# Nanobody substitutions against EspC

The target is excreted virulence factor EspC (Type VII ESX diderm), from Microbacteriaceae.

Target sequence: MTDVLADRCEQLRQTVLELTQAVIESLGAPAKLSRVVPMISQIRSVVYLGADGIDDPAYIAWVRGAAANLDRMEEAALAGDAKATHAAFADQQSGVALLGTACAGKPGW

Starting nanobody, numbered sequentially: EVKLVESGGGLVQPGGSLRLSCAASGSNTRPVLMGWYRQTPGKQRDLVADIFTSGSARYGDSVKGRFTISRDNTKNTVYLQMNSLKPEDTAVYYCYGLDLANREYWGQGTQVTVSS

Backbone model:
């Protein structure tokens, strides 16, 4: 029996780790924002897979809000706005915090 | 729940050295960023140094060139080598950690005193 949530968390783990570093570093070095946009694209590809086979309420909620959150983060990054990029990243209703809740306890999370 | 345990503080003469350690324990979660902040009475905590799992490190201006941060990802432990210590380095040093879910963790703090 395949654990679909664990598979999603593993697919996202390295990209979220790298995104976290780029967003944090950008607060002191805005040039790092150029790294954010490709990572958003990678996260979108997992969002498009949906939540089929996943019962976790946090993951389901994350998938429902992620597209809008990722659009906001990308817009801020393209505008060179590190603070707004970080705000979208850290958003507790639609950002990585929900994904982190869903993946908590999985390897590397 | 991640717990951060600091060690290595103490009293040292100006020009001396200390090495701080901080181990993250609890869950299987590896903090994406670990580091050290310091605080003197009546002031806010200032970044001393931090380091990502990638090995990328950042330093506060007042410690650059004198302090070196390093990290052993297999032990979830961060080390701060403090050389050429000055009286103005006297502070409580707090270990800091950030995980993939943006949860922040702080150690209890360890006193470093640089005095004759």
């Amino acid at each position: 029996m395949t654990d679909v949530l664990a598979d999603r968390c593993e697919q996202l783990r390295q990209t979220v780790l790298e995104l976290t570093q780029a967003v944090i570093e950008s607060l002191g070095a805005p040039a790092k924002l150029s790294r954010v946009v490709p990572m958003i694209s990678q996260i979108r590809s997992v969002v498009y897979l949906g939540a089929d086979g996943i019962d976790d309420p946090a993951y389901i909620a994350w998938v429902r809000g992620a597209a809008a959150n990722l659009d906001r983060m990308e817009e801020a990054a393209l505008a060179g706005d590190a603070k707004a990029t970080h705000a979208a990243f850290a958003d507790q209703q639609s950002g990585v915090a929900l994904l982190g809740t869903a993946c908590a306890g999985k390897p590397g999370w | 729940e991640v717990k951060l345990v600091e060690s290595g503080g103490g009293l040292v003469q100006p020009g001396g050295s200390l090495r701080l350690s901080c181990a993250a324990s609890g869950s299987n979660t590896r903090p994406v960023l670990m580091g050290w902040y310091r605080q003197t009475p009546g002031k806010q905590r200032d970044l001393v140094a931090d380091i990502f799992t990638s090995g990328s490190a950042r330093y506060g201006d007042s410690v650059k060139g004198r302090f070196t941060i390093s990290r052993d990802n297999t032990k979830n432990t961060v080390y701060l080598q403090m050389n050429s210590l000055k009286p103005e380095d006297t502070a409580v040093y707090y270990c800091y950690g950030l995980d993939l879910a943006n949860r922040e963790y702080w150690g209890q703090g360890t006193q470093v005193t640089v005095s004759s």

All structures and binding outcomes here are computer predictions rather than measurements.

## Variant 1

Is predicted binding lost with N28Q, F52Y and L98Y? Yes, it declines steeply from the starting design.

In CDR2, F52 lies against Q21, I24 and E25 of a target helix. Tyrosine adds a hydroxyl and loses I24. The binder's S56 also loses its hydrogen bond to target E25, and its T29 releases target W109. These losses apparently outweigh Q28's new backbone bond to target G105 and Y98's packing against target T20 and I24.

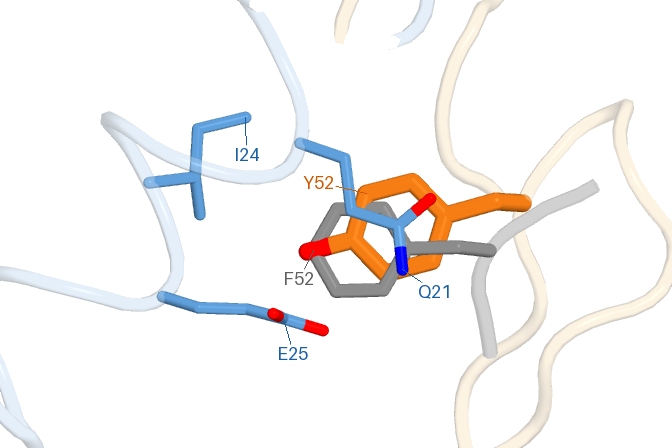
F52Y beside target Q21, I24 and E25, with the old side chain gray, the new one orange and target residues blue. Throughout, dashed lines are the polar contacts of just the one model drawn; the description keeps to bonds found in a majority of the models.

## Variant 2

Is the interaction likely to be reinforced by N28Y and R58I? No, it is likely undermined.

Position 28 in CDR1 has no lasting contact either way. R58 in CDR2 only grazes target I24 and E25, but isoleucine removes a positive charge near that glutamate, which may matter. The binder's L33 also loses target I24.

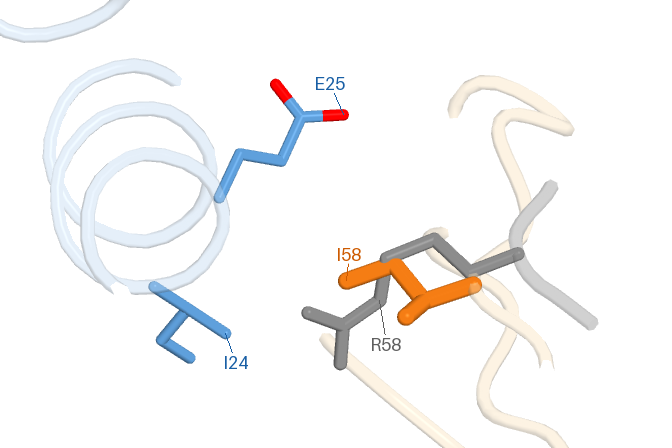
R58I near target I24 and E25.

## Variant 3

In predicted binding, is the F52Y, L100V, N102P variant an improvement or a regression over the running best? A large regression.

No reliable pose emerges, so any explanation rests on the old contacts. In CDR3, L100 sits against target V16, L17 and W109, and N102 against target F89. Valine has less reach, and proline may distort the loop.

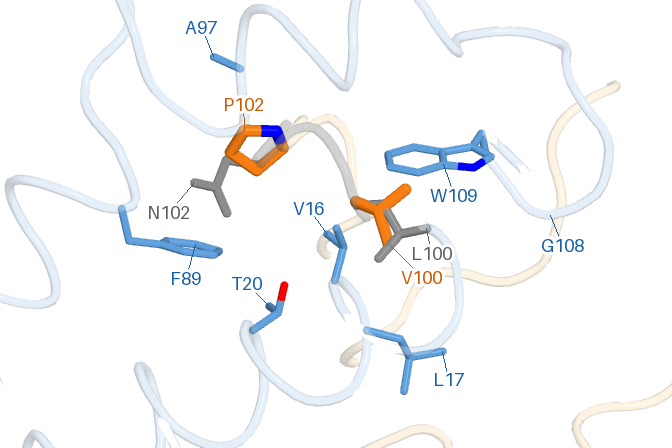
L100V and N102P laid onto the earlier pose, near target V16, L17, F89 and W109.

## Variant 4

Does modelled binding suffer with F52L, S56R and L98F? Yes, heavily.

The binder again has no dependable placement. It gives up the ring at 52 and the small serine that bonds to target E25, while enlarging residue 98 beside target T20 and I24. Arginine could in principle pair with E25, but nothing here shows that it does.

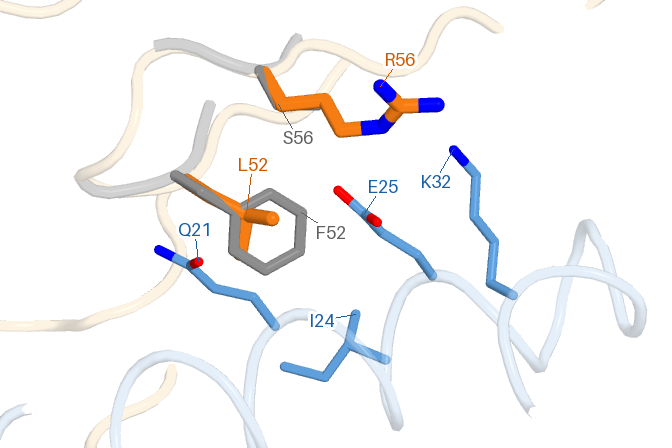
F52L and S56R near target Q21, I24, E25 and K32.

## Variant 5

Are L100F and N102M likely to reinforce the interaction? Yes, and this variant becomes the running best.

F100 keeps leucine's contacts with target V16, L17 and W109, offering a broader nonpolar face. M102 extends asparagine's contact with target F89 to H86. Better filling of these patches is a plausible cause, though the two substitutions cannot be separated. In CDR1, R30 takes over from T29 in bonding to the backbone of target W109, and V32 loses target L17.

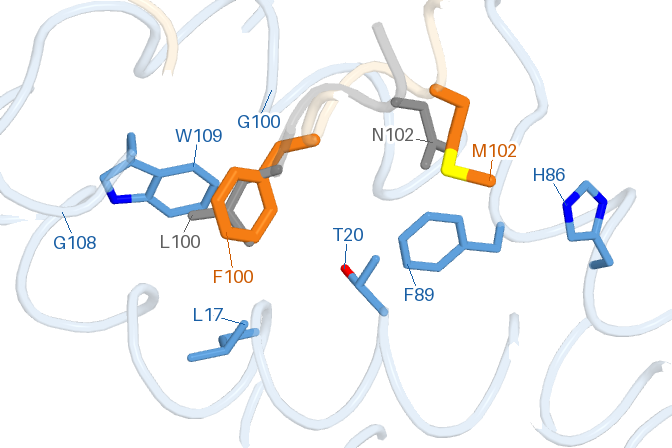
L100F and N102M among target L17, H86, F89 and W109.

## Variant 6

Is the F52S, S56P variant expected to improve or regress on the running best? It regresses sharply.

The complex cannot be placed with confidence. Serine is probably too small to replace F52 across target Q21, I24 and E25. Proline lacks the hydroxyl of S56, which in the running best bonds to target Q21.

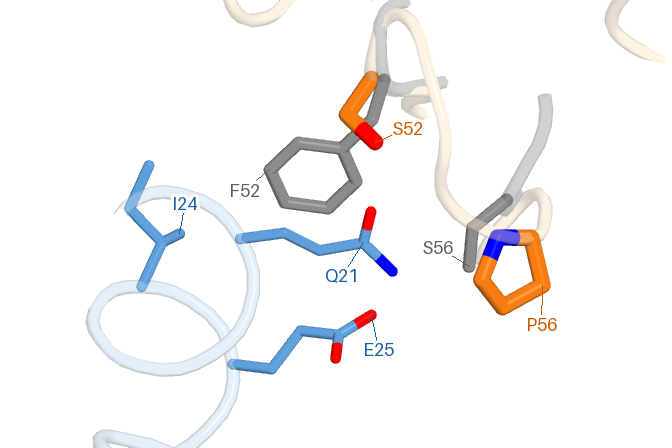
F52S and S56P laid onto the earlier pose, near target Q21, I24 and E25.

## Variant 7

Is predicted binding lost with T29F and R30W? No, it is about preserved, and the running best stays.

F29, like threonine, only brushes the target. W30 trades arginine's backbone bond with target W109 for packing against G108 and W109, while the binder's V32 and T53 gain target L17. The exchanges seem to cancel, suggesting that this part of CDR1 has room for bulk.

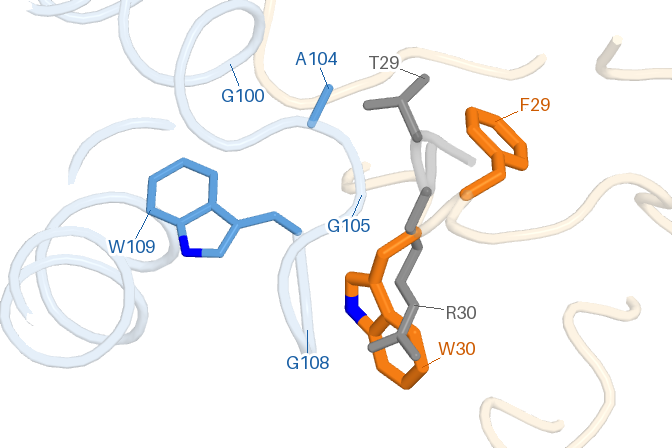
R30W and T29F near target G105, G108 and W109.

## Variant 8

Is the interaction likely to be strengthened by F52H, T53I and S54N? No, it is likely much weakened.

The binder adopts a different pose. H52 leaves target Q21, I24 and E25 for L17 and G108, I53 merely skims target W109, and N54 lacks serine's hydrogen bond to target Q21. The original CDR2 residues therefore appear to help hold the binder on that helix.

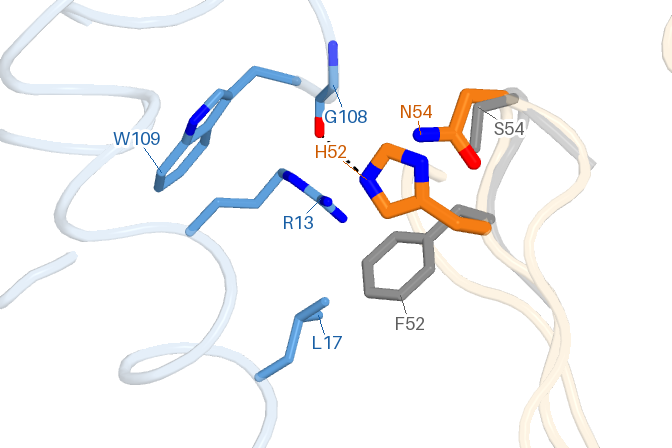
F52H and S54N, with the old binder laid onto the new pose, near target R13, L17, G108 and W109.

## Variant 9

Does the L33F, F52Y, S56N variant mark a predicted improvement or a regression? A severe regression.

No trustworthy pose is found. All three residues grow beside target Q21, I24 and E25, so crowding is possible. F52Y has now appeared in three poor variants, though always in company.

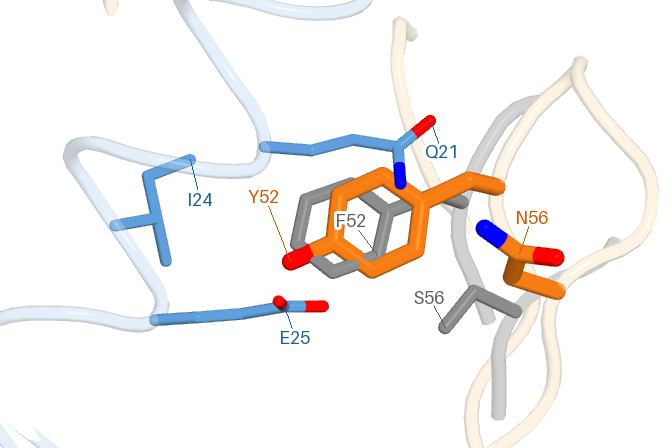
F52Y and S56N near target Q21, I24 and E25.

## Variant 10

Is modelled binding lost with T29V and A101V? Yes, it falls a long way.

V29 loses threonine's faint contacts around target W109, and the binder's R30 loses its backbone bond there. V101 in CDR3 still meets target G100, as alanine does. These small changes do not fully explain the drop, although a branched side chain may fit poorly so close to the target's backbone.

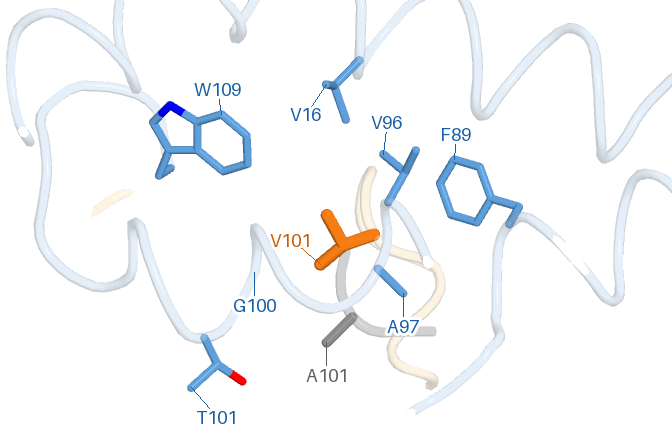
A101V near target A97, G100 and T101.

## Variant 11

Are S56T, F100I and M102G likely to reinforce the interaction? No, they likely undermine it badly.

T56 loses the hydrogen bond to target Q21. G102, having no side chain, gives up target H86 and nearly all of F89, and the binder's A101 leaves target G100. I100 keeps phenylalanine's partners and adds target R13 and a backbone bond to T20, so touching more residues need not improve a design.

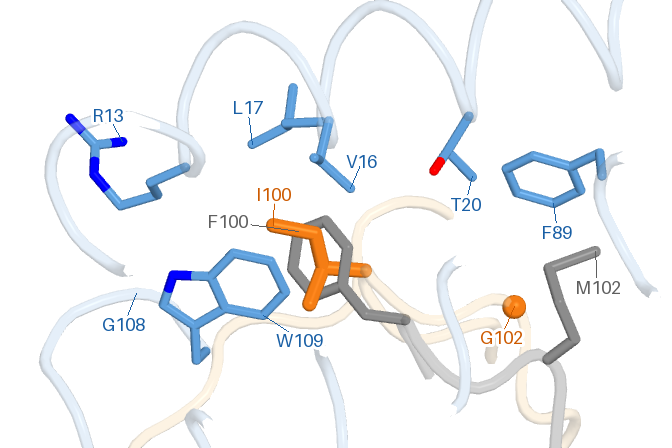
F100I and M102G among target R13, V16, L17, T20, F89 and W109.

## Variant 12

In computed binding, is the R30Q, L33T, F100I variant an improvement or a regression? A major regression.

The pose shifts. Q30 loses the backbone bond with target W109, T33 loses leucine's light touch on target I24, and A101 again leaves target G100. I100 reaches target R13, V16, L17 and W109, but the branched isoleucine may seat CDR3 differently from a flat ring.

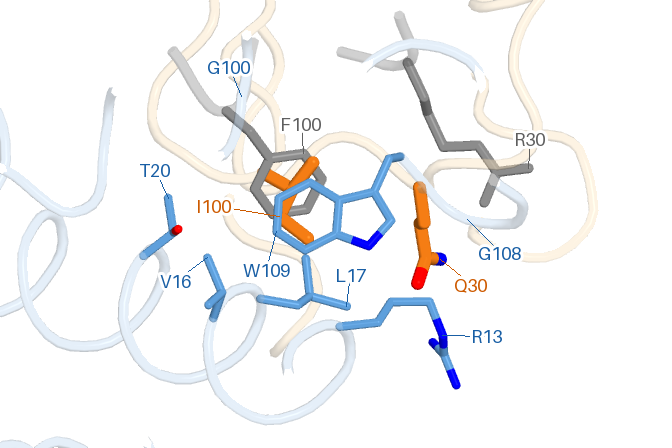
F100I and R30Q near target R13, V16, L17 and W109.

## Variant 13

Is predicted binding lost with P31L, V32P and T53V? No, it is gained, and all three enter the running best.

Position 31 makes no stable contact before or after, and P32 keeps valine's contact with target T20. V53 swaps a hydroxyl for a methyl and settles against nonpolar target L17, which threonine only grazes. Elsewhere, the binder's T29 meets target W109, its L33 meets target I24, and its A101 backbone bonds to target Q92. Moving the proline may reshape CDR1 favorably, but no substitution is isolated.

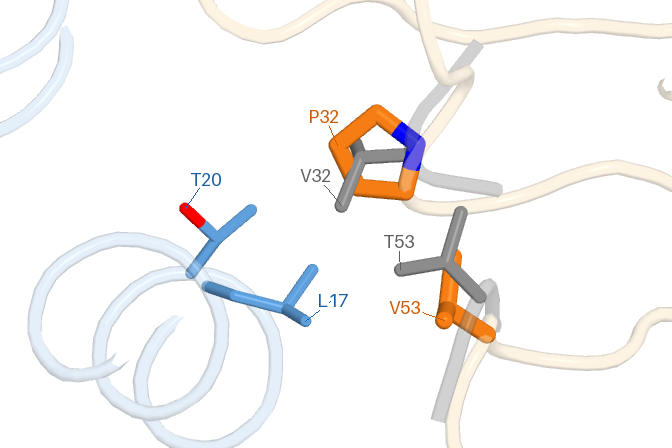
V32P and T53V beside target L17 and T20.

## Variant 14

Is the interaction likely to be reinforced by F52L and F100W? No, it is likely far weaker.

The binder slips, and L52 exchanges target Q21, I24 and E25 for L17. W100 keeps target L17 and W109 but trades V16 for G100, perhaps because it is too large for the site. CDR1 loses its hold on target W109 and I24, and a new salt bridge from binder R58 to target E25 does not compensate.

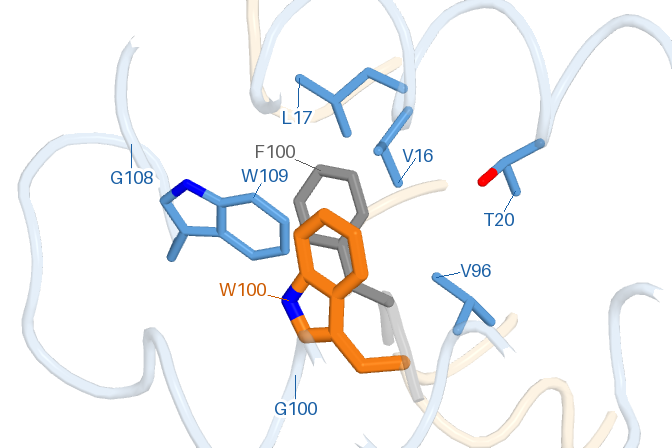
F100W among target V16, L17, G100 and W109.

## Variant 15

Is the N28G, V53T variant a predicted improvement or a regression over the running best? Neither; it performs on par and is not carried forward.

Position 28 remains peripheral, and T53 packs against target L17 as valine does. The binder's R30 gains target G108 while its T29 loses target W109. This suggests that V53 is not essential to the earlier gain.

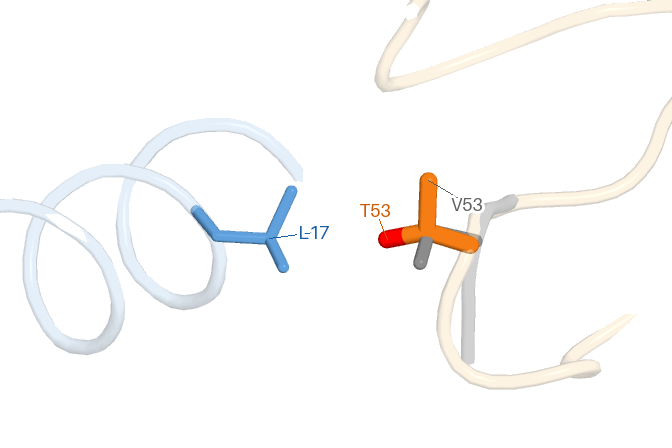
V53T beside target L17.

## Variant 16

Is binding expected to decline with R30I, F52L and A101G? Yes, greatly.

I30 touches target G108 but lacks the backbone bond with W109. L52 keeps all of phenylalanine's partners, though with a smaller surface. G101 loses the bond to target Q92 and most of the contact with G100, and the binder's M102 loses target H86. Glycine may leave CDR3 too flexible.

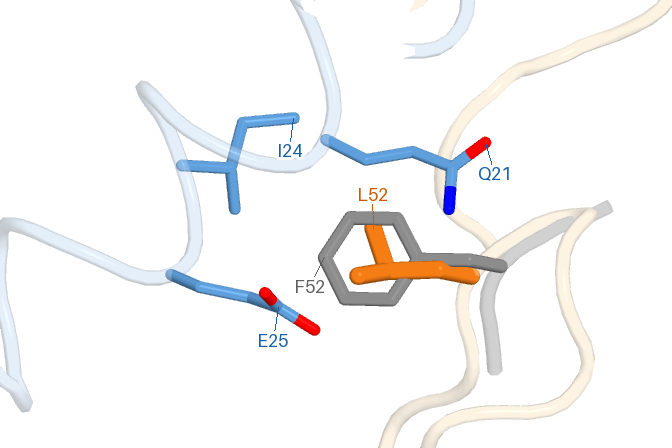
F52L against target Q21, I24 and E25.

## Variant 17

Are P32L and F52W likely to reinforce the interaction? No, they likely undermine it.

L32 adds target L17 to T20. W52 spreads over target T20, Q21 and I24 and hydrogen-bonds to E25. However, the binder's T29, L33 and S54 lose target W109, I24 and Q21, respectively. The larger side chains may gain contacts at their neighbors' expense.

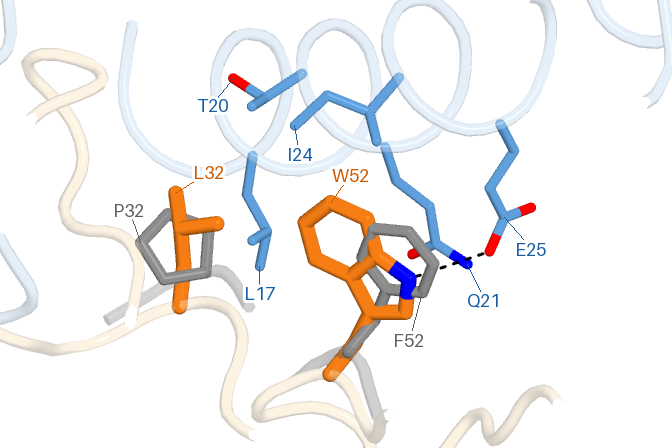
F52W and P32L near target L17, T20, Q21, I24 and E25.

## What the predictions favor

The best design overall is variant 13, which carries P31L, V32P, T53V, L100F and N102M. Its predicted binding is far better than the starting design's, and its interface is modelled with confidence.

Final sequence: EVKLVESGGGLVQPGGSLRLSCAASGSNTRLPLMGWYRQTPGKQRDLVADIFVSGSARYGDSVKGRFTISRDNTKNTVYLQMNSLKPEDTAVYYCYGLDFAMREYWGQGTQVTVSS

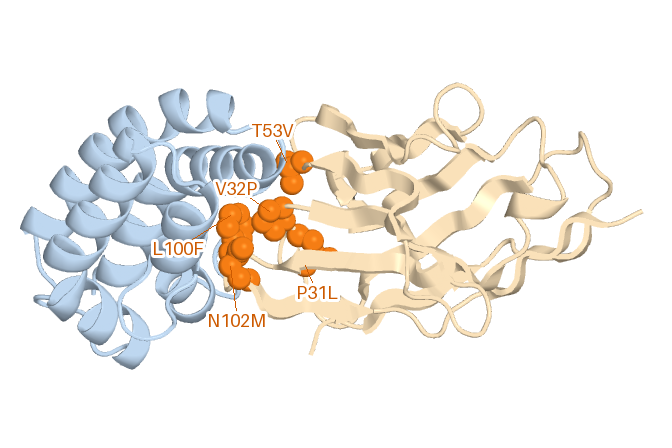
The final complex, with the target pale blue, the binder pale orange and side chains that differ from the start as orange spheres.

In CDR2, the predictions favor phenylalanine at 52 across target Q21, I24 and E25, with serines at 54 and 56 bonding to Q21 and E25. Every variant that replaces F52 fares worse, although each also carries other substitutions. Valine or threonine at 53 suits target L17.

In CDR3, they favor phenylalanine at 100 against target V16, L17 and W109, alanine at 101 against target G100, and a long nonpolar methionine at 102 over target H86, F89 and A90. The binder's L98 adds packing on target I24, and its R103 bonds to target T101.

In CDR1, they favor proline at 32 against target T20, leucine at 33 against target I24, and contact between positions 29–30 and target W109, where there is some latitude.

The predictions argue against branched or oversized residues at 100, valine or glycine at 101, proline or glycine at 102, and any new contact that displaces the binder from these patches.